The target is a fluoroacetyl-CoA-specific thioesterase-like domain-containing protein from Sulfurovum sp., and the sequence used here may be just one domain of it. Its site spans helices, strands and loops, mixing hydrophobic side chains with charged ones, many of them lysines and arginines.

Target sequence: MKCKKYNEIFKVQLDDCISDIDSTLPDVLGTYTIVKWMEIVSAKLINQELDNQRYISVGKEVNIEHLAMVKLGEELVFISEILEQNKKEVHFSIRAMFGEKEIARASHVRSIVPLKIVERMMR

The binder is a 125-residue nanobody, which starts as: QVQLVESGGGSVQAGGSLRLSCAASGTTISFDWHGWFRQAPGKEREGVAALEVLEGTTYYADSVKGRFTVSLDNAKNTVYLQMNSLKPEDTALYYCAARSPFRGGSSGGGSNFYWGQGTQVTVSA

The predicted pose of the binder on its target:
């Protein structure tokens, strides 16, 4: 089995922070933004080989541990790795790093869905 | 490298039966579509039967409806073509094919369709 990984850097901006939800809260990175970025890197990773004319991937499951706070302006490296894939699902392991410090880690599952089913649903 | 391998071909008299099998080697690719094709000498390759895994939908060419059945054993990752009431016009080289949602090769540059080498079926009168 070939191990597949993808890395991307994200810089924390004001609208990524929990202060965006409630202005009385500090300018620290929200867990929901970490989840968003984890989904982004995982989708980009699988899209390198997915037949995008016939299929998309959609998020099914995220199990995240948010281990440390990160403030506005800091840069994080997100690393997504495919652990298992089949015709129905792809399973990912994702880490978010600030330097050598692990900010978060997650397992993630994305469903492989035929576009014809999505189009039928969107009608 | 993934290879589809057909087996079960051979010679049989008209009215007989054969069961073709197709298994994947190289192990990590999962398929959502399987097909059987055949090619008689001097003729174009034609689709015979197909199975869409997600919805269980099957297709058969008119010339084989009621005589041939395609099926999948998910546990063995093996697709079958049961051929009953064989006729001389069924004589051909039979190929299995499969499609993955994922392109083969590195970085998604390869094809997502896979073909076997073919197995000969000969039906004598």
């Amino acid at each position: 089995m070939k191990c597949k990984k993808y890395n991307e850097i994200f810089k924390v901006q004001l609208d990524d922070c929990i202060s965006d939800i409630d202005s009385t809260l500090p300018d620290v990175l929200g867990t929901y933004t970490i989840v968003k970025w984890m989904e982004i890197v995982s989708a980009k990773l699988i899209n390198q080989e997915l037949d995008n004319q016939r299929y998309i991937s959609v998020g099914k499951e995220v199990n995240i541990e948010h281990l440390a706070m990160v403030k506005l302006g800091e840069e994080l490296v997100f690393i997504s790795e495919i652990l298992e894939q089949n015709k129905k699902e792809v399973h990912f392991s994702i880490r978010a790093m600030f330097g050598e410090k692990e900010i978060a880690r997650a397992s993630h599952v994305r469903s492989i869905v035929p576009l014809k089913i999505v189009e039928r649903m969107m009608r | 490298q993934v290879q589809l391998v057909e087996s079960g071909g051979g010679s049989v008299q008209a009215g007989g039966s054969l069961r073709l099998s197709c298994a994947a080697s190289g192990t990590t690719i999962s398929f959502d579509w399987h097909g059987w094709f055949r090619q008689a000498p001097g003729k174009e390759r034609e689709g015979v039967a197909a199975l869409e895994v997600l919805e269980g939908t099957t297709y058969y060419a008119d010339s084989v409806k009621g005589r041939f059945t395609v099926s999948l054993d998910n546990a063995k990752n093996t697709v079958y073509l049961q051929m009953n009431s064989l006729k001389p016009e069924d004589t051909a080289l039979y190929y299995c094919a499969a499609r993955s949602p994922f392109r083969g090769g590195s970085s998604g540059g390869g094809s997502n369709f896979y073909w076997g080498q073919g197995t000969q079926v000969t039906v004598s009168a």

All structures and effects on binding are computed, not measured. Residues are numbered sequentially along each chain, not by an antibody scheme, and CDR1 to CDR3 are the nanobody's binding loops. Each design mutates the best nanobody so far, called the parent.

## Design 1

What happens when Asp32 to Asn in CDR1 is paired with Pro101 to Arg in CDR3?

Result: The design ranks lower than the parent. Asp32 hydrogen-bonds to target Tyr55, while Pro101 rests against target Tyr55, Lys87 and Ile112. A long, charged arginine may fit poorly in place of a compact ring, but the mutant has no reliable pose, and neither mutation can be singled out.

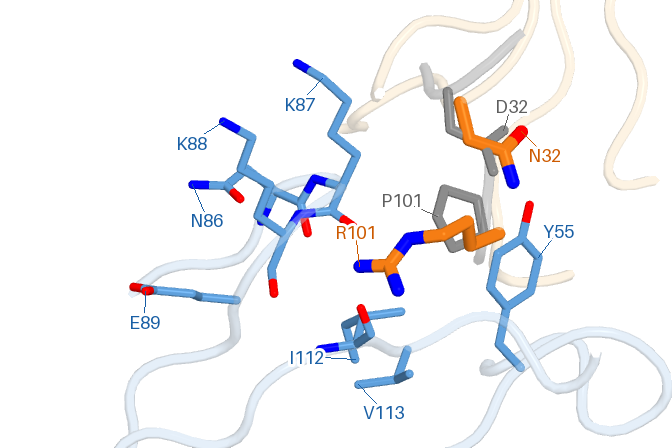
Pro101 to Arg and Asp32 to Asn laid onto the parent's pose, with old side chains gray, new ones orange and target residues, including Tyr55, Lys87 and Ile112, blue. Each close-up shows one of several predicted models, with close polar atoms joined by dashes; the description keeps to bonds found in a majority of the models.

## Design 2

How does Asp32 to Gln fare alongside Glu55 to Trp in CDR2?

Result: This is a poorer predicted binder, and its placement is uncertain. In the parent, Asp32 hydrogen-bonds to target Tyr55 and Glu55 forms a salt bridge with target Arg120. Removing two negative charges beside a largely basic surface may be the cost.

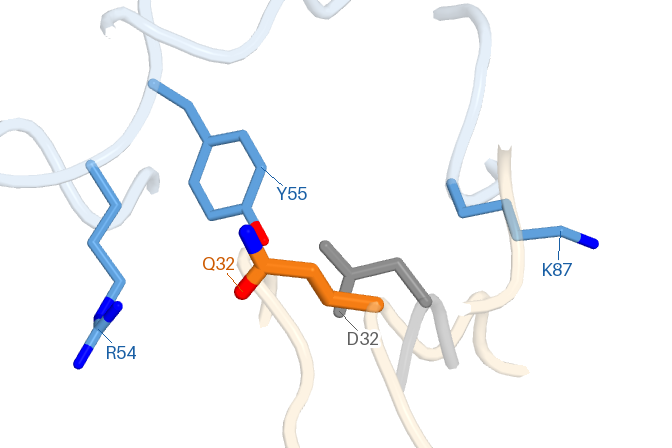
Asp32 to Gln laid onto the parent's pose, near target Arg54, Tyr55 and Lys87.

## Design 3

What does Gly56 to Asp in CDR2 do on its own?

Result: The design ranks far higher and becomes the parent. Neither residue makes a lasting target contact, but neighboring Glu55 now packs against target Pro114, Lys116 and Ile117. The effect appears indirect: replacing flexible glycine may settle the loop, and the negative charge may suit the basic surface nearby.

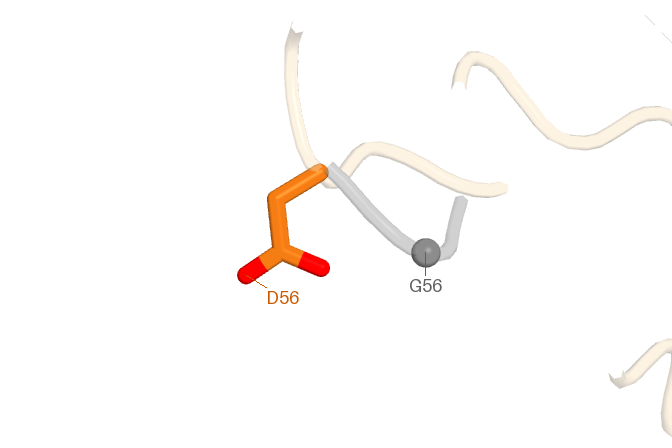
Gly56 to Asp, with no target residue close enough to draw.

## Design 4

What about Gly104 to Ser in CDR3?

Result: The rank is about the same, so the parent stays. Neither glycine nor serine steadily touches the target, leaving the added hydroxyl without an evident partner there.

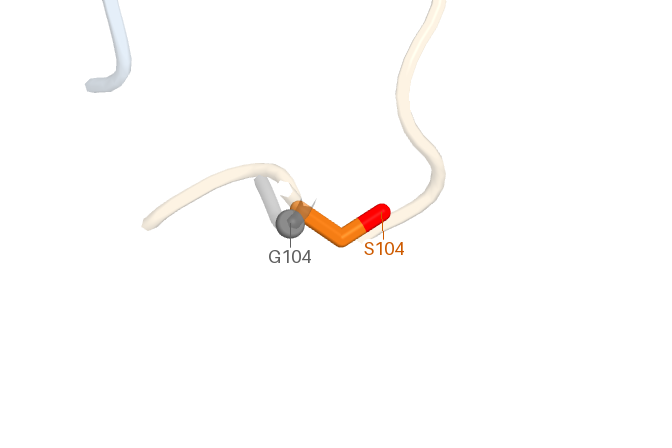
Gly104 to Ser, with no target residue in drawing range.

## Design 5

How does the nanobody respond to Tyr59 to Phe in CDR2?

Result: Predicted binding is essentially unchanged, and tyrosine stays. Tyr59 only grazes target Lys116, and phenylalanine, which lacks the hydroxyl, makes no lasting contact. That marginal touch seems to matter little.

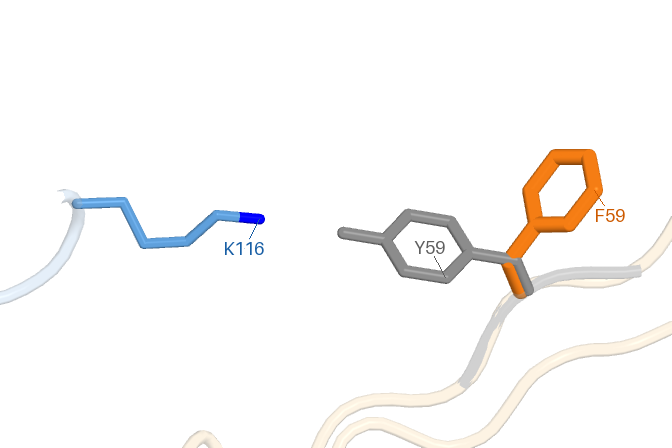
Tyr59 to Phe near target Lys116.

## Design 6

What follows from Ser30 to Leu, Glu55 to Leu and Gly109 to Glu, one in each CDR?

Result: The combination ranks lower. Leu30 still lies against target Asn86 and Lys87 but loses serine's hydrogen bond to the Lys87 backbone. Leu55 keeps glutamate's packing partners, and position 109 stays out of steady contact. The lost bond or the lost charge at 55 could be responsible.

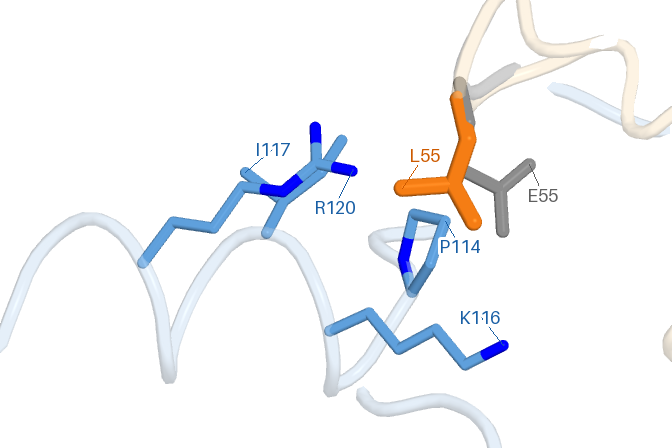
Glu55 to Leu beside target Pro114, Lys116, Ile117 and Arg120.

## Design 7

What comes of exchanging rings in CDR3 with Phe102 to His?

Result: The mutant is a far poorer predicted binder. Phe102 nestles among target Ile46, Glu49, Leu50, Gln85, Val90 and Ile112, whereas histidine yields no dependable pose. This lone mutation shows that the position matters, probably because the mostly hydrophobic patch is ill served by a smaller, polar ring.

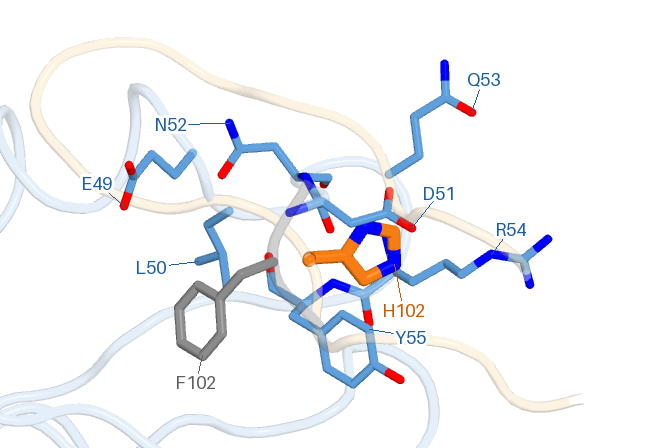
Phe102 to His laid onto the parent's pose, with target residues including Glu49, Leu50 and Tyr55.

## Design 8

How does Phe102 to Trp do with Ser30 to Arg and, in CDR3, Gly108 to Gln?

Result: The design ranks far lower and cannot be placed confidently. Tryptophan may be too large for phenylalanine's niche, and Arg30 would bring positive charge toward target Lys87. Gly108 only brushes target Gln48 and Glu49, but any of the three mutations could contribute.

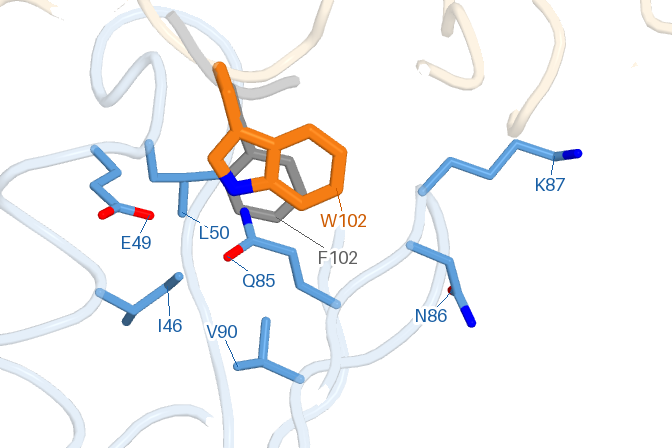
Phe102 to Trp among target residues including Ile46, Leu50 and Val90.

## Design 9

And Phe102 to Leu, together with Val53 to Trp in CDR2?

Result: This pair makes a far poorer predicted binder, with no trustworthy pose. Leucine is hydrophobic but may fill phenylalanine's space incompletely, while tryptophan may crowd the spot where Val53 meets target Lys87. The two effects cannot be separated.

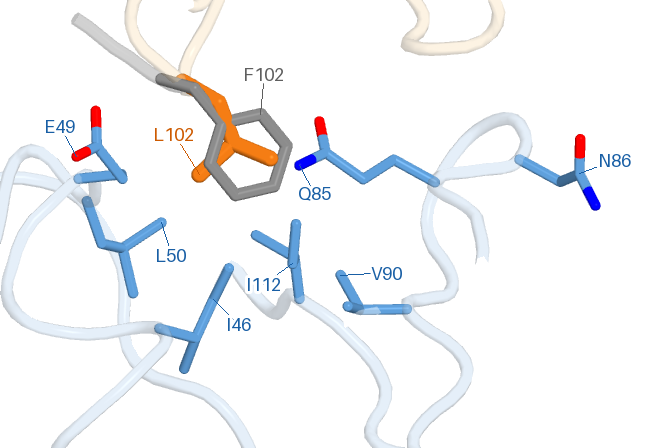
Phe102 to Leu near target Ile46, Leu50, Val90 and Ile112.

## Design 10

Where do Asp32 to Met and, in CDR3, Ser107 to His leave the design?

Result: It ranks lower. Met32 packs against target Tyr55, Lys88 and Ile112 but gives up the hydrogen bond to Tyr55. His107 meets target Cys3, whereas serine skimmed target Gln48. Elsewhere, Ser30 loses its packing on target Asn86 and its bond to the Lys87 backbone, and binder Val53 leaves that lysine. The new packing apparently fails to repay these losses.

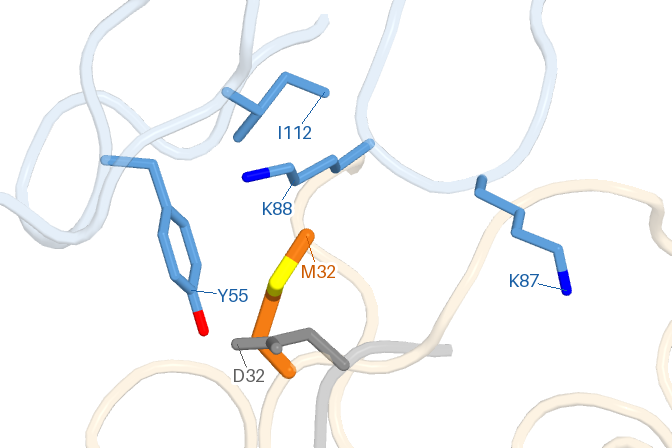
Asp32 to Met with target Tyr55, Lys87, Lys88 and Ile112.

## Design 11

What is the effect of Trp33 to Phe, Thr57 to Val and Ser111 to Gly, one in each CDR?

Result: The design is a better predicted binder and becomes the parent. None of these positions steadily contacts the target, before or after. Binder Arg99 regains a hydrogen bond to target Tyr55 seen in the starting design, while binder Glu52 loses its salt bridge to target Lys116. The contacts do not clearly explain the gain.

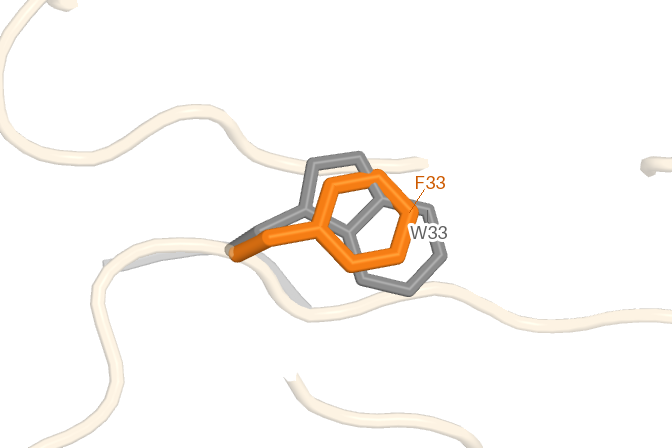
Trp33 to Phe, with no target residue near enough to show.

## Design 12

What if a stretch of CDR3 takes Arg99 to Tyr, Ser100 to Asp and Pro101 to Asn?

Result: The mutant ranks far lower, and its pose is unresolved. Arg99 sits near the like charge of target Arg54, yet also packs against it and bonds to target Tyr55, which Ser100 only grazes. Losing these contacts, or the rigid Pro101 whose backbone bonds to target Asp51, may outweigh any relief from repulsion.

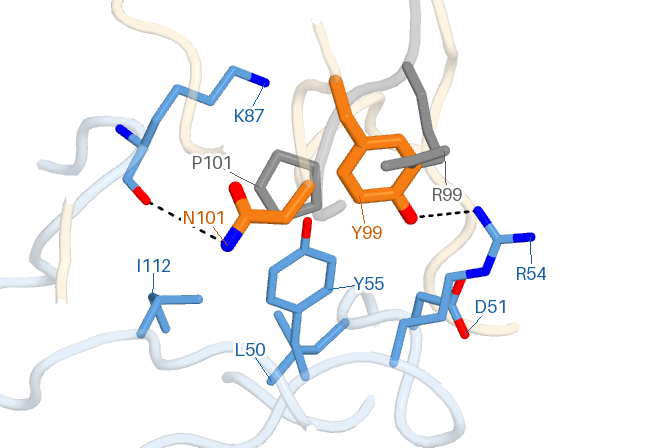
Pro101 to Asn and Arg99 to Tyr near target Asp51, Arg54 and Tyr55.

## Design 13

What does Ser106 to Tyr in CDR3 bring?

Result: The design ranks about level with the parent, which is kept. Tyrosine reaches target Lys2, whereas serine had no steady partner. An extra contact need not improve predicted binding.

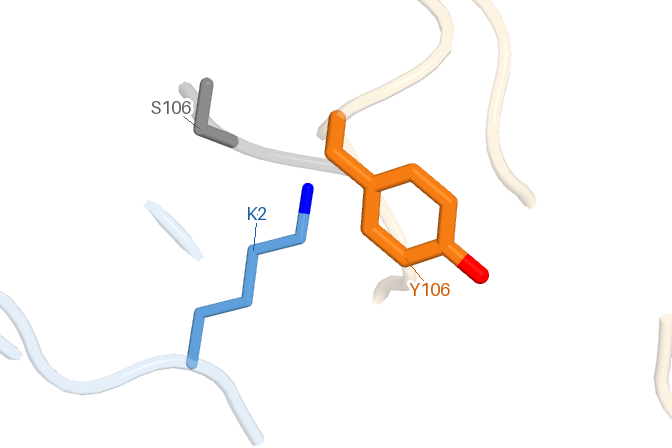
Ser106 to Tyr beside target Lys2.

## Design 14

How does Leu54 to Phe in CDR2 combine with Pro101 to Leu and Asn112 to Tyr in CDR3?

Result: Together they give a far poorer predicted binder without a reliable pose. In the parent, Leu54 lies against target Lys87, Lys88 and Pro114, while binder Asn112 and the Pro101 backbone both hydrogen-bond to target Asp51. Three larger side chains may disrupt this fit.

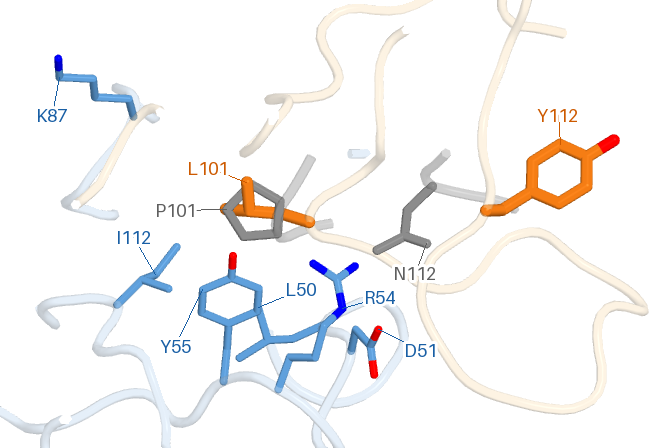
Pro101 to Leu and Asn112 to Tyr near target Asp51, Tyr55 and Ile112.

## Design 15

What happens with Ser30 to Asp plus Gly104 to Ser?

Result: The design ranks higher, and both mutations carry forward. Asp30 keeps serine's packing and its hydrogen bond to the backbone of target Lys87, and adds a salt bridge to that lysine. Ser104 just brushes target Lys2, and binder Asn112 gains packing on target Asp51. Since Gly104 to Ser alone changed little in an earlier parent, Asp30 is the likelier cause.

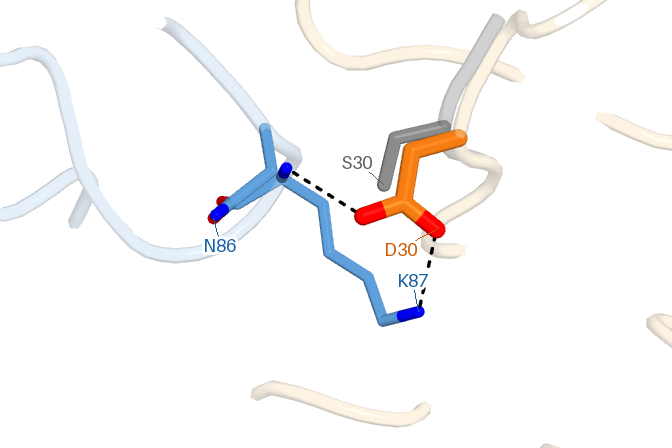
Ser30 to Asp beside target Asn86 and Lys87.

## Design 16

How do Asp30 to Trp, Leu54 to Met and Pro101 to Trp fare?

Result: This design ranks far lower and has no convincing placement. Trp30 cannot form the salt bridge to target Lys87, and Trp101 may overfill proline's space beside target Tyr55. Methionine could also disturb Leu54's packing on those same residues.

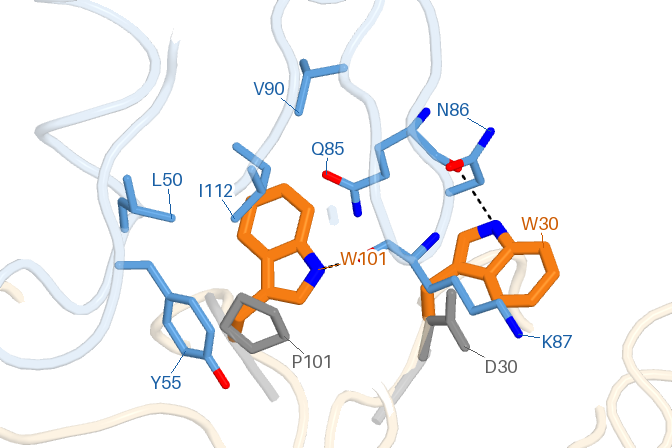
Pro101 to Trp and Asp30 to Trp near target Tyr55, Asn86, Lys87 and Ile112.

## Design 17

What do Asp30 to Leu and Phe31 to Asp do in CDR1?

Result: They make a far poorer predicted binder, whose pose is uncertain. Both parent residues engage target Lys87, Phe31 through its backbone. An acid one position along may be unable to replace Asp30, and losing the aromatic ring may also reshape the loop.

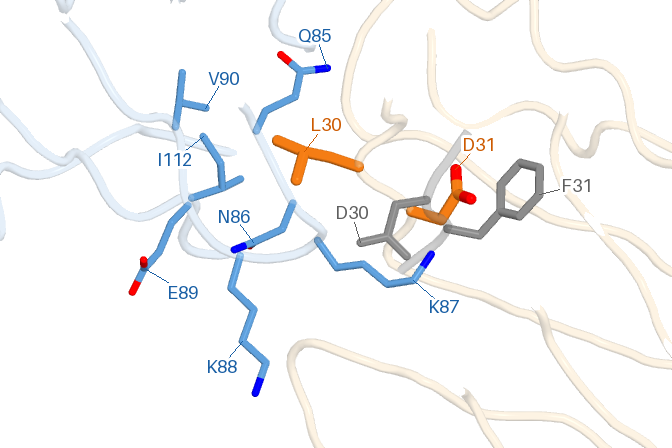
Asp30 to Leu and Phe31 to Asp near target Asn86, Lys87 and Lys88.

## Design 18

What does Val53 to Tyr do by itself?

Result: The mutant ranks lower, so valine stays. Both side chains rest against target Lys87, so the contacts leave the drop unexplained, though the loop may accommodate compact valine more easily than an aromatic ring.

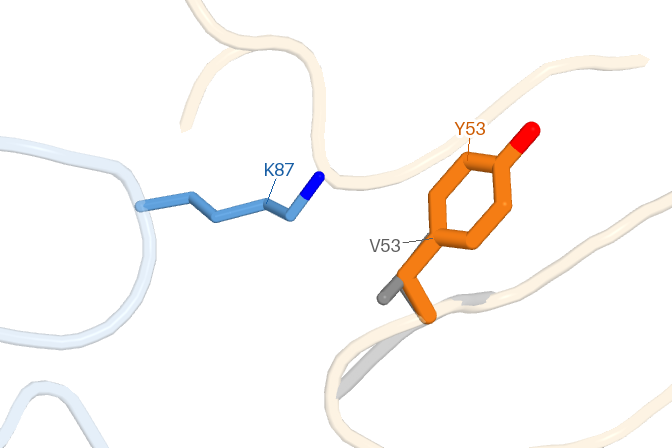
Val53 to Tyr beside target Lys87.

## What the predictions favor

The best overall is design 15, which carries Ser30 to Asp, Trp33 to Phe, Gly56 to Asp, Thr57 to Val, Gly104 to Ser and Ser111 to Gly. It ranks far higher than the start, and its interface is predicted with moderate confidence.

Final sequence: QVQLVESGGGSVQAGGSLRLSCAASGTTIDFDFHGWFRQAPGKEREGVAALEVLEDVTYYADSVKGRFTVSLDNAKNTVYLQMNSLKPEDTALYYCAARSPFRSGSSGGGGNFYWGQGTQVTVSA

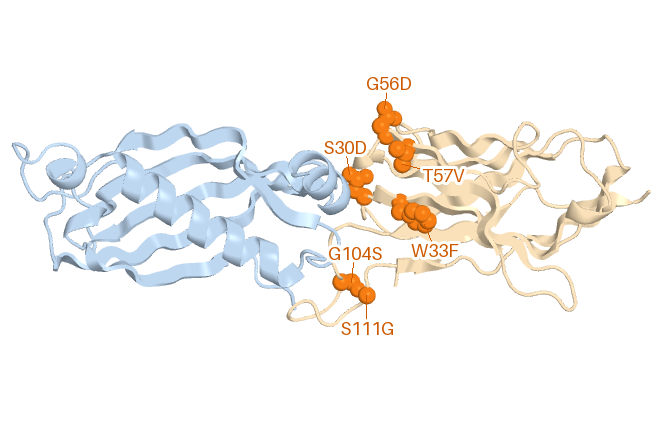
The final complex, with the target pale blue, the binder pale orange and side chains that differ from the start as orange spheres.

In CDR3, the predictions favor phenylalanine at 102, against the hydrophobic patch of target Ile46, Leu50, Val90 and Ile112. On either side, Pro101 and Arg103 make backbone hydrogen bonds to target Asp51 and Glu49, respectively. Polar side chains complete this region, with Asp32 and Arg99 bonding to target Tyr55, and binder Asn112 to target Asp51.

Around target Lys87, the favored binder offers a short acid at 30 and aliphatic side chains at 53 and 54. Aspartate at 56 gives a large predicted gain without a steady contact of its own, so positions beside the interface deserve attention too.

The predictions argue most directly against histidine at 102 and tyrosine at 53. With less certainty, because these mutations came in combinations, they also disfavor tryptophan or leucine at 102, bulky residues at 30, and replacing Asp32, Glu55 or Pro101.